# Design review: a nanobody against the molybdopterin synthase sulfur carrier subunit

Target, the Actinomyces molybdopterin synthase sulfur carrier subunit: MSPTPPISIEVHYFAAAAEAAGRPQERLEVASGTTLAGLREALAGRGLEMATVVGVSTFLVNSLSTPSDSLTPLEEGDRVDVLPPFAGG

Starting nanobody, numbered sequentially along the chain: QVQLQESGGGLVQAGGSLRLSCAASGSTSNILRQGWYRQAPGKLRELVAAIFEDDDEMYADSVKGRFTISRDNAKNTVYLQMNSLKAEDTAVYYCNAIFQDDNILILYWGQGTQVTVSS

The predicted pose of the binder on its target:
């Protein structure tokens, strides 16, 4: 058990991401210091469909477009939106 | 907590084979995925192969057909069989596990094992 307290974030999934996650949103506890890049990799671990979707998705952190490989740590209370590309337009 | 211990790295001639092992201990029943990343000097760390809880597998394009991931659940150990090794496979190989318990989501890493492929 780590003595460092985790942070709580909300993740919101849209379109194919919600289908892959099996839910439209969830609250996750992640280790303090977790980056968006780290979160993306952790979400990919849930299954092959989720891995595929997060690999092609755009990410927003608190409504701001953020590179999926960002190494800036997430903070307590952050909202992350997972936006896959639209099929067909 | 999950602890990961890699073994099986070393020096091998091009065209040869190695088998890496990653033994997991601790709270292993909550592992969603185990796999291998590698990092060569001056390059970014990349996913090599992974095996999910449901036995689905992923491979980087550069290793498809040459590397095979497998799991022995009785030993809580994941293996990477690396065949037809090339100089570009030279890297430190890291075992990785993705763990989830309820809403807690954690990545665990091993300390790495060196694989060196000589011509």
């Amino acid at each position: 058990m780590s003595p460092t307290p985790p942070i709580s974030i909300e993740v919101h999934y849209f379109a194919a991401a919600a289908e892959a996650a099996g839910r439209p949103q969830e609250r996750l506890e992640v280790a303090s210091g977790t980056t968006l890049a780290g979160l993306r990799e952790a979400l990919a671990g849930r299954g092959l469909e989720m891995a595929t979707v997060v690999g092609v998705s755009t990410f927003l952190v608190n409504s701001l477009s953020t590179p999926s490989d960002s190494l800036t740590p997430l903070e307590e209370g952050d909202r992350v939106d997972v936006l896959p590309p639209f099929a067909g337009g | 907590q999950v602890q990961l211990q890699e073994s099986g790295g070393g020096l091998v001639q091009a065209g040869g084979s190695l088998r890496l092992s990653c033994a997991a201990s601790g709270s292993t029943s909550n592992i969603l995925r185990q796999g291998w990343y590698r990092q060569a000097p001056g390059k970014l760390r990349e996913l090599v192969a992974a095996i999910f809880e449901d036995d689905d597998e992923m491979y980087a394009d550069s290793v498809k057909g040459r590397f095979t991931i497998s799991r022995d659940n009785a030993k809580n150990t994941v293996y990477l069989q690396m065949n037809s090794l090339k100089a570009e496979d030279t890297a430190v190989y890291y075992c990785n596990a993705i763990f989830q318990d309820d809403n807690i989501l954690i990545l665990y890493w091993g300390q790495g094992t060196q694989v060196t492929v000589s011509s």

All structures and binding changes here were computed from predicted interfaces, and none was measured.

## The CDR3 loop and the target's strand

The interface after Q100->E/N103->G was predicted to be far less stable than the starting one. Binder Q100 had hydrogen bonded to target R46, and binder N103 had formed a backbone hydrogen bond with E29 in a target strand. The variant could not be placed reliably on the target. Glycine can still make backbone bonds, but its flexibility may have loosened CDR3.

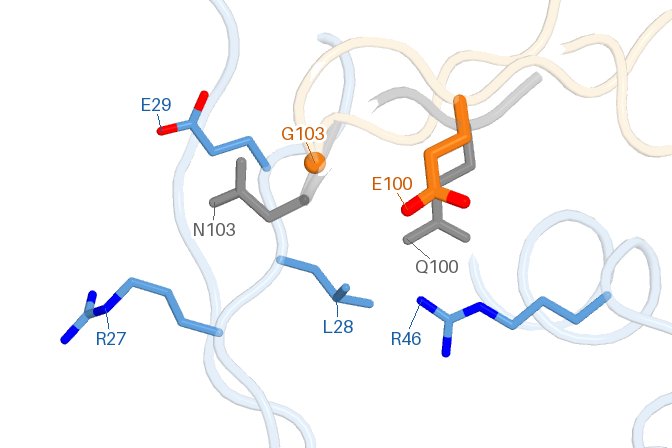
Binder N103->G and Q100->E near target R27, L28, E29 and R46, with old side chains gray, new ones orange and target residues blue. The close-ups each come from a single predicted structure, whose polar contacts are dashed; a bond that most other predictions lack is treated as absent in the text.

Against the starting design, E57->T/N103->I was predicted to win on binding, and it became the baseline. Binder position 57, in CDR2, only grazed target L48 before and after. I103 kept the backbone bond to target E29 and also rested against target R27 and E29. Isoleucine suits an extended backbone and can cover the nonpolar stems of charged side chains, a plausible source of the gain, though it was not separated from E57->T.

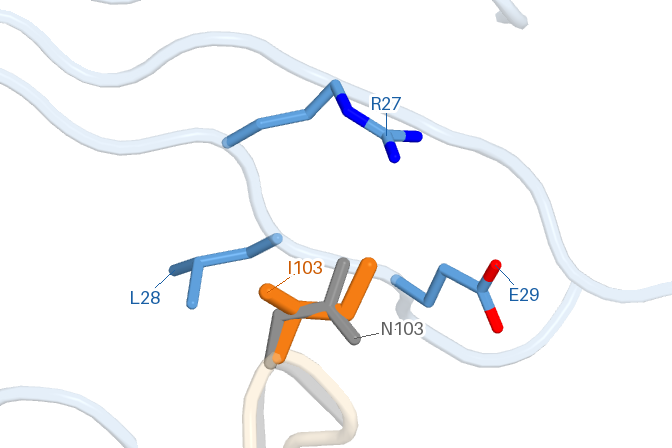
Binder N103->I beside target R27, L28 and E29.

Applied to this baseline, L105->W/L107->M strongly disfavored binding in the model. Binder L105 had joined the two parts of the site, bonding through its backbone to target E29 while its side chain met A42 on the helix. Binder L107 had lain against target G38 and A42. No dependable complex emerged, perhaps because tryptophan was too bulky or methionine too flexible for this close fit.

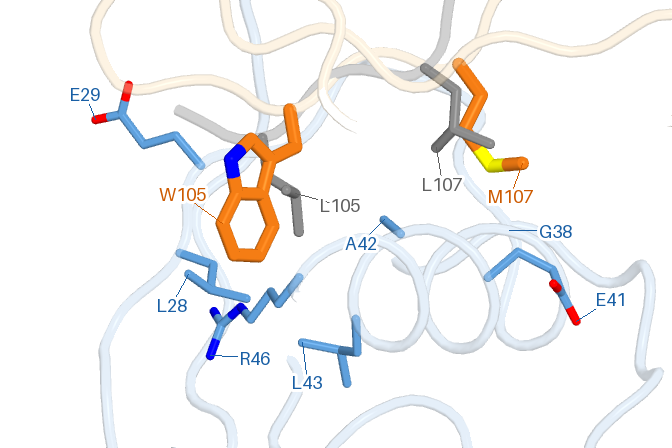
Binder L105->W and L107->M among target L28, E29, G38, A42 and L43.

## CDR1, CDR2 and the helical face

R33->N/M58->R in the binder was expected to lower affinity sharply. In the baseline, CDR1 residue R33 formed a salt bridge with target E41 and lay over G45, while CDR2 residue M58 covered target L48 and A51. The variant's position was uncertain. Asparagine lacks the charge and reach for that bridge, and arginine brings a charge to a nonpolar patch, so either could have hurt.

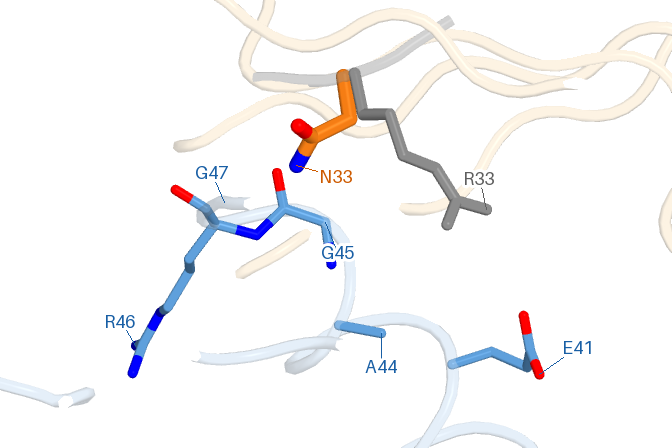
Binder R33->N, laid onto the earlier design's pose, near target E41, G45 and R46.

With R33->K/F52->I, binding was expected to fall far below the baseline. Binder F52 had spread across target G45, R46, G47 and L48, where the glycines leave backbone exposed to a flat ring. Isoleucine offers no such face, and lysine keeps the charge of binder R33 without its broad hydrogen-bonding group. The model found no convincing arrangement, leaving both explanations open.

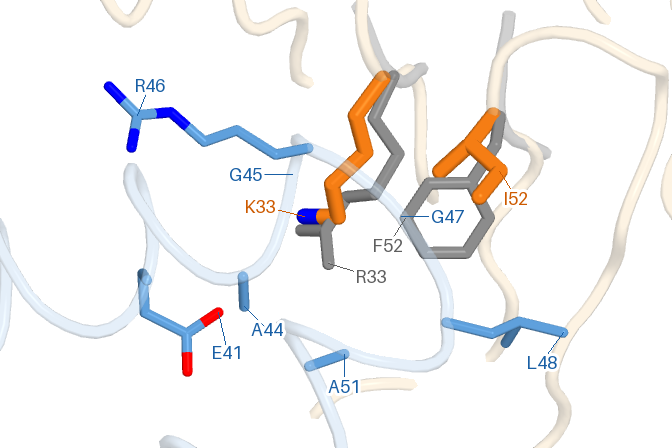
Binder F52->I and R33->K, laid onto the earlier design's pose, near target E41, G45, G47 and L48.

## Around the target's R46 and the helix flank

Predicted binding strength for Q100->E/I104->V was higher than for the baseline, and both substitutions were carried forward. Binder E100 turned the hydrogen bond with target R46 into a salt bridge, despite sitting near the like-charged target E26. The smaller binder V104 only brushed target E29, and binder L105 gained contact with target L43. The salt bridge was the most apparent benefit. Since Q100->E was accommodated here, N103->G became the likelier culprit in the first variant.

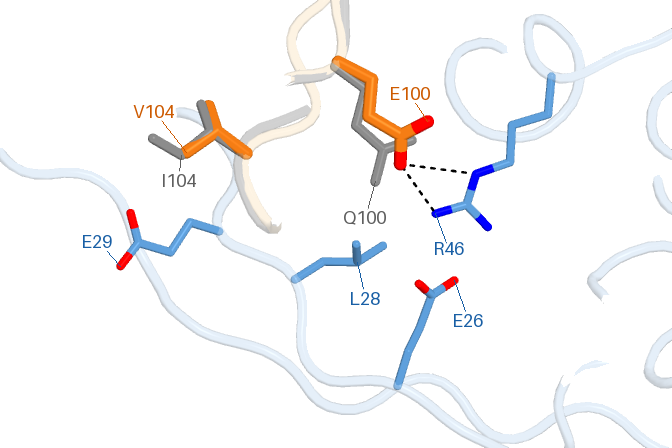
Binder Q100->E and I104->V near target E26, L28, E29 and R46.

The interface after D56->R/I98->V/L105->K was modelled as much less stable, with no well-defined binding mode. Binder D56 had touched target L48, I98 had met target A42 and G45, and L105 had nestled against target A42 and L43. Placing lysine in that nonpolar setting could have been costly, although the charge reversal at 56 and the shorter side chain at 98 were not tested apart from it.

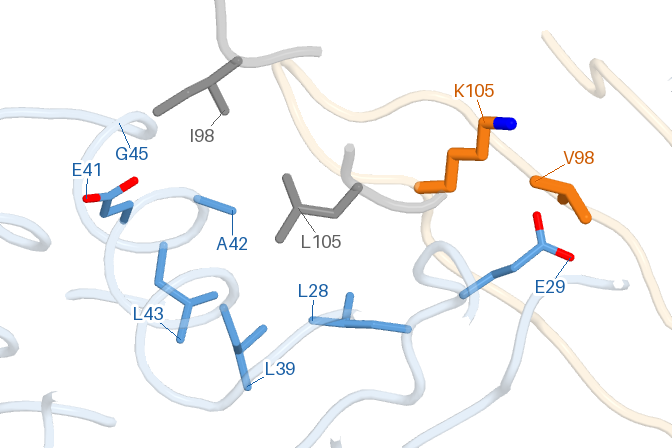
Binder L105->K and I98->V near target L28, A42, L43 and G45.

Against the baseline, L32->I/F52->E/L105->V lost heavily on predicted binding. Binder L32 had leaned on target G45 and R46, and whether isoleucine could do so was unclear because the variant had no trustworthy placement. Glutamate at binder 52 replaced the ring over target G45, G47 and L48 with a charge, while valine at 105 shortened the reach toward target L43. Both plausibly weakened the packing.

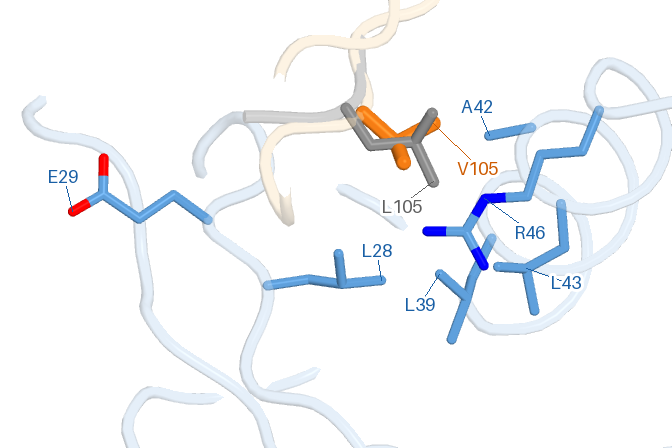
Binder L105->V, laid onto the earlier design's pose, near target L28, E29, A42 and L43.

Applied to the baseline, R33->K/F52->L/L105->N was computed to disfavor binding strongly, and its orientation was unresolved. It altered the binder's salt bridge to target E41, its aromatic cover near target L48 and its nonpolar contact with target A42 and L43. Asparagine is close to leucine in size, but its amide needs polar partners that those two side chains cannot supply.

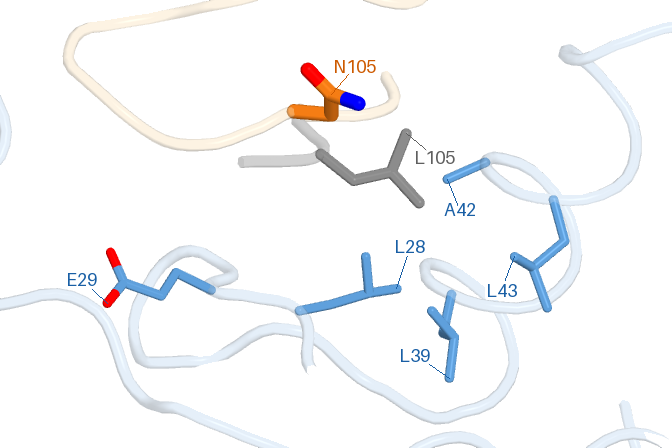
Binder L105->N near target L28, E29, A42 and L43.

R33->K/D56->V was expected to reduce affinity greatly. The model no longer settled on a complex, even though binder F52 and L105 were intact and valine seemed a reasonable neighbor for target L48. This strengthened the suspicion that lysine could not stand in for binder R33 opposite target E41, though D56 may also have helped shape CDR2.

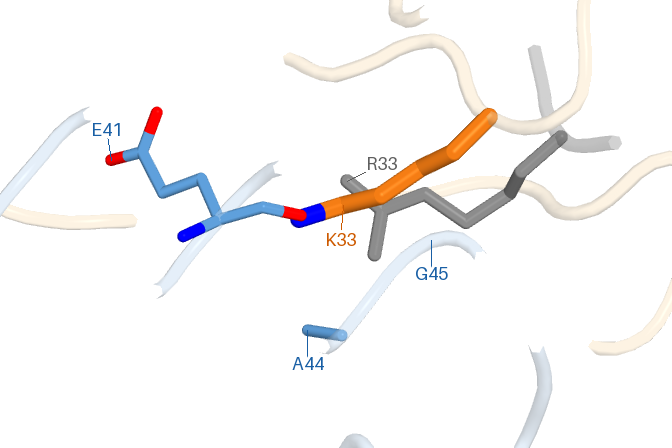
Binder R33->K near target E41, A44 and G45.

## The strand edge and its neighbors

With I103->L/L105->Y, binding was expected to drop steeply from the baseline. Both binder positions had made backbone bonds to target E29, and neither bond could be confirmed in the poorly defined complex. Leucine was a modest change at 103. Tyrosine at 105, like tryptophan earlier, may have been too large for the space beside target A42 and L43.

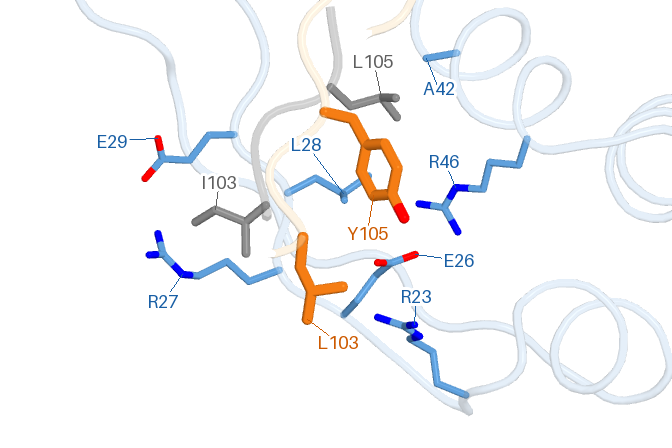
Binder L105->Y and I103->L near target R27, L28, E29 and A42.

Binding strength for L32->A/I103->Y seemed far lower than for the baseline in the prediction. Alanine removed most of the binder side chain that had touched target G45 and R46, and tyrosine put a large ring where isoleucine had met target E29. Without a credible bound structure, the contacts could not say which mattered more.

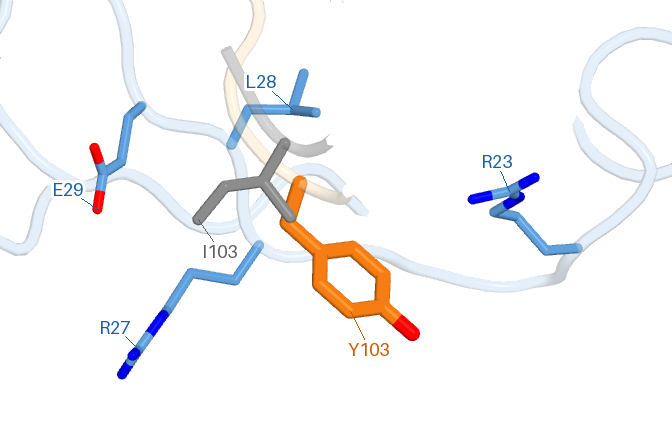
Binder I103->Y near target R23, R27, L28 and E29.

The interface after E53->S/I98->V/I103->R was predicted to be more stable, making this the new baseline. Binder R103 kept the backbone bond to target E29 and added a salt bridge to the same residue, a likely contributor to the gain. Binder V98 still met target A42 and G45, showing that valine could fit there. Binder position 53 had no lasting target contact either way, so the contacts did not reveal any role for E53->S.

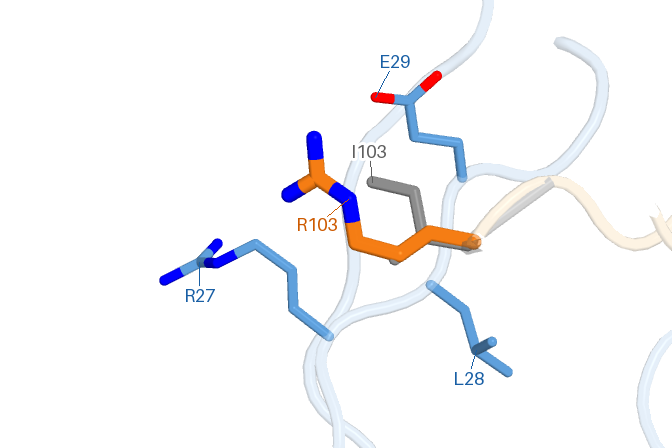
Binder I103->R beside target R27, L28 and E29.

## CDR1 and CDR3 across the site

Against that baseline, L32->R/V104->L was predicted to win on binding, and it too was carried forward. Binder R32 no longer met target G45, but it lay along target R46 and hydrogen bonded to its backbone, despite their like charges. Binder L104 retained contact with target E29 and reached P6 in a target loop. The close approach of binder E100 to target E26 also disappeared. Any of these changes could have helped.

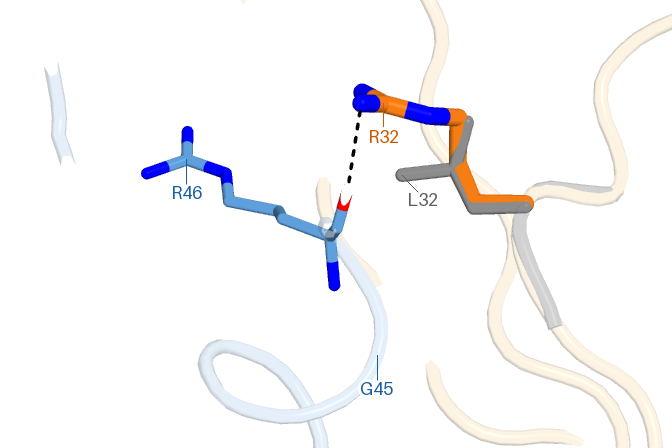
Binder L32->R beside target G45 and R46.

Applied to the new baseline, R33->T/L104->N markedly disfavored modelled binding, although the complex remained interpretable. Binder T33 stayed against target G45 and hydrogen bonded to its backbone, but the salt bridge to target E41 was gone. Binder N104 lost target P6 and only skimmed E29. Elsewhere, the binder's framework Y37 lost its hydrogen bond to target E41, F52 lost touch with target R46, and E100 again neared target E26. The new backbone bond evidently did not make up for these changes.

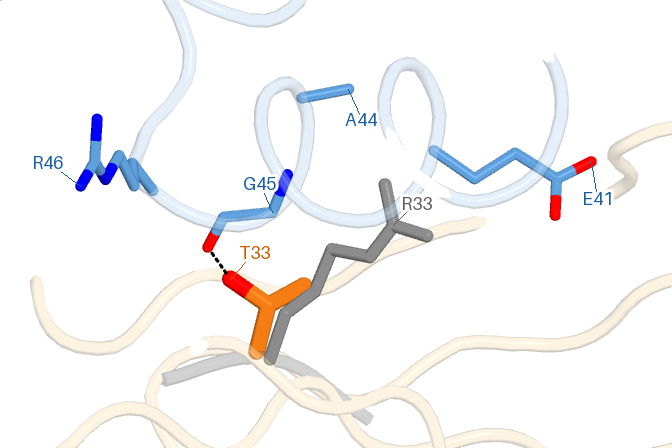
Binder R33->T near target E41, G45 and R46.

R33->L/E100->Q was expected to lower affinity substantially. It removed the binder charges that had paired with target E41 and R46, and the variant could not be positioned with any certainty. Glutamine at 100 had supported a complex in the starting design, so suspicion fell more on R33->L or on losing both bridges together.

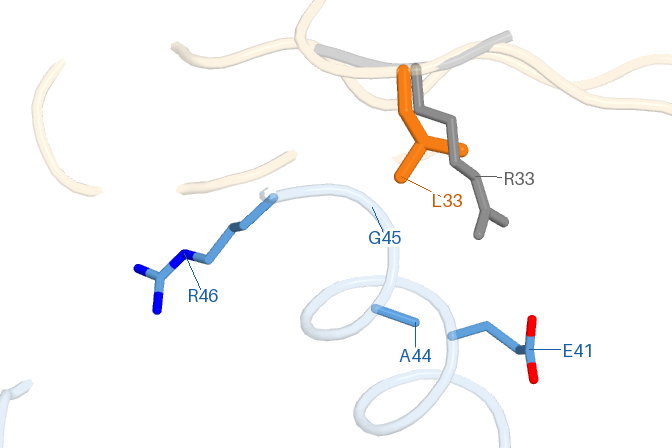
Binder R33->L, laid onto the earlier design's pose, near target E41, G45 and R46.

With V98->Y/E100->W, binding was expected to decrease greatly relative to the baseline, and no reliable structure resulted. Binder V98 had fitted closely against target A42 and G45, where tyrosine probably lacked room. Tryptophan at binder 100 added further bulk and gave up the charge that had complemented target R46.

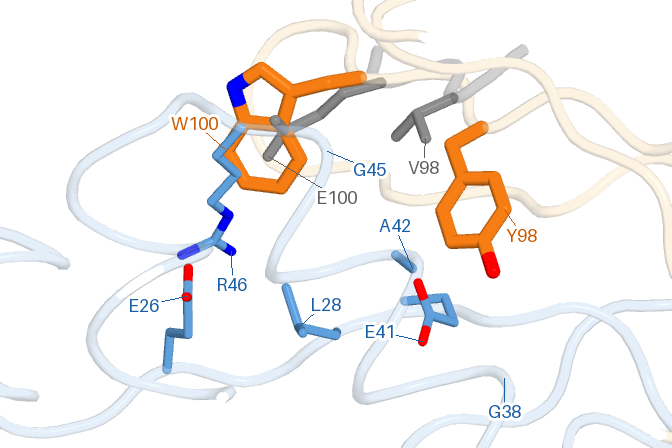
Binder V98->Y and E100->W near target E26, A42, G45 and R46.

Computed binding strength for R33->L/L105->V was much lower than for the baseline. Binder L33 still covered target G45 but could not pair with E41. Binder V105 kept its backbone bond to target E29 and its contact with A42, while touching L28 in place of L43. Binder R32 also lost its hold on target R46. Keeping the strand bond was therefore apparently not enough when contacts along the helix gave way.

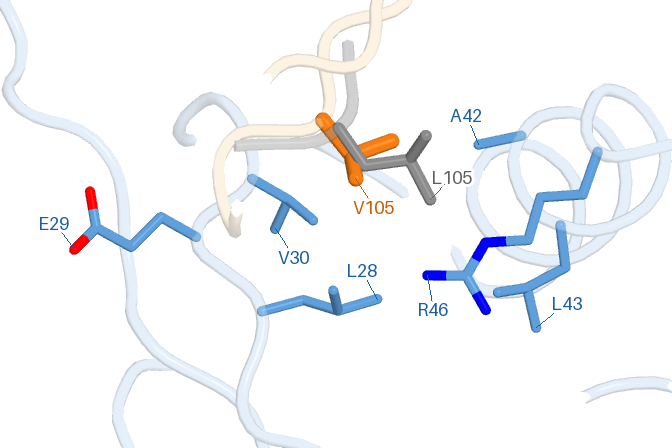
Binder L105->V near target L28, E29, A42 and L43.

The interface after R33->V/M58->I was predicted to be far less stable, with the binder's placement left in doubt. Valine at binder 33 could not bridge to target E41. Isoleucine at 58 remained nonpolar, but its shorter, branched shape may have fitted target L48 and A51 less well than methionine.

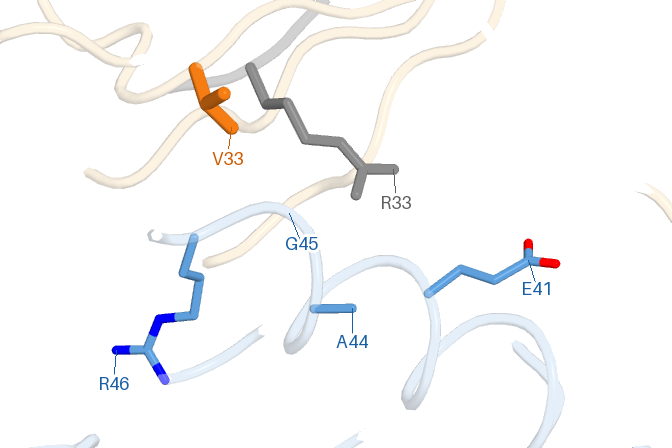
Binder R33->V near target E41, A44, G45 and R46.

## What the target wants from a binder

The best design was the baseline reached with L32->R/V104->L. Relative to the start, it carried L32->R/E53->S/E57->T/I98->V/Q100->E/N103->R/I104->L. Its interface was modelled with confidence, and its predicted binding was far better.

Final sequence: QVQLQESGGGLVQAGGSLRLSCAASGSTSNIRRQGWYRQAPGKLRELVAAIFSDDDTMYADSVKGRFTISRDNAKNTVYLQMNSLKAEDTAVYYCNAVFEDDRLLILYWGQGTQVTVSS

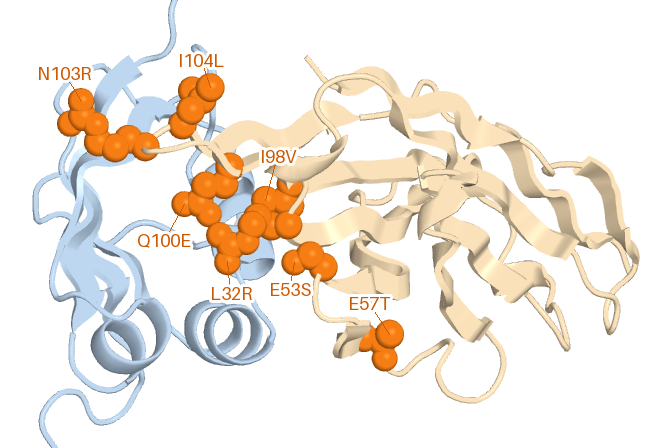
The whole final complex, with the target pale blue, the binder pale orange and the side chains that differ from the start as orange spheres.

The predictions favored charged partners for three target residues: binder R33 for target E41, binder E100 for target R46, and binder R103 for target E29. Binder Y37 added a hydrogen bond to target E41. Every variant that replaced R33 fared much worse, even with lysine. Binder R32 and R103 were accommodated near target R46 and R27 respectively, so nearby like charges did not rule out a side chain that made other useful contacts.

Along the target's strand, the predictions favored backbone bonds from binder 103 and 105 to E29, with leucine at 104 reaching target P6. On the helical face, they favored compact aliphatic side chains: binder V98 or I98 over target A42 and G45, L105 against A42 and L43, and L107 against G38, E41 and A42. Binder F52 supplied a flat ring across target G45 to L48, with binder D56 beside L48 and M58 over L48 and A51.

The changes to avoid, on these predictions, were replacing binder R33, F52 or L105, introducing large aromatics at 98, 100, 103 or 105, putting glycine at 103, and bringing charged or polar groups onto the nonpolar contacts. Every variant combined substitutions, so each preference remained an inference, best supported at 33, 52 and 105, where several different replacements all accompanied large predicted losses.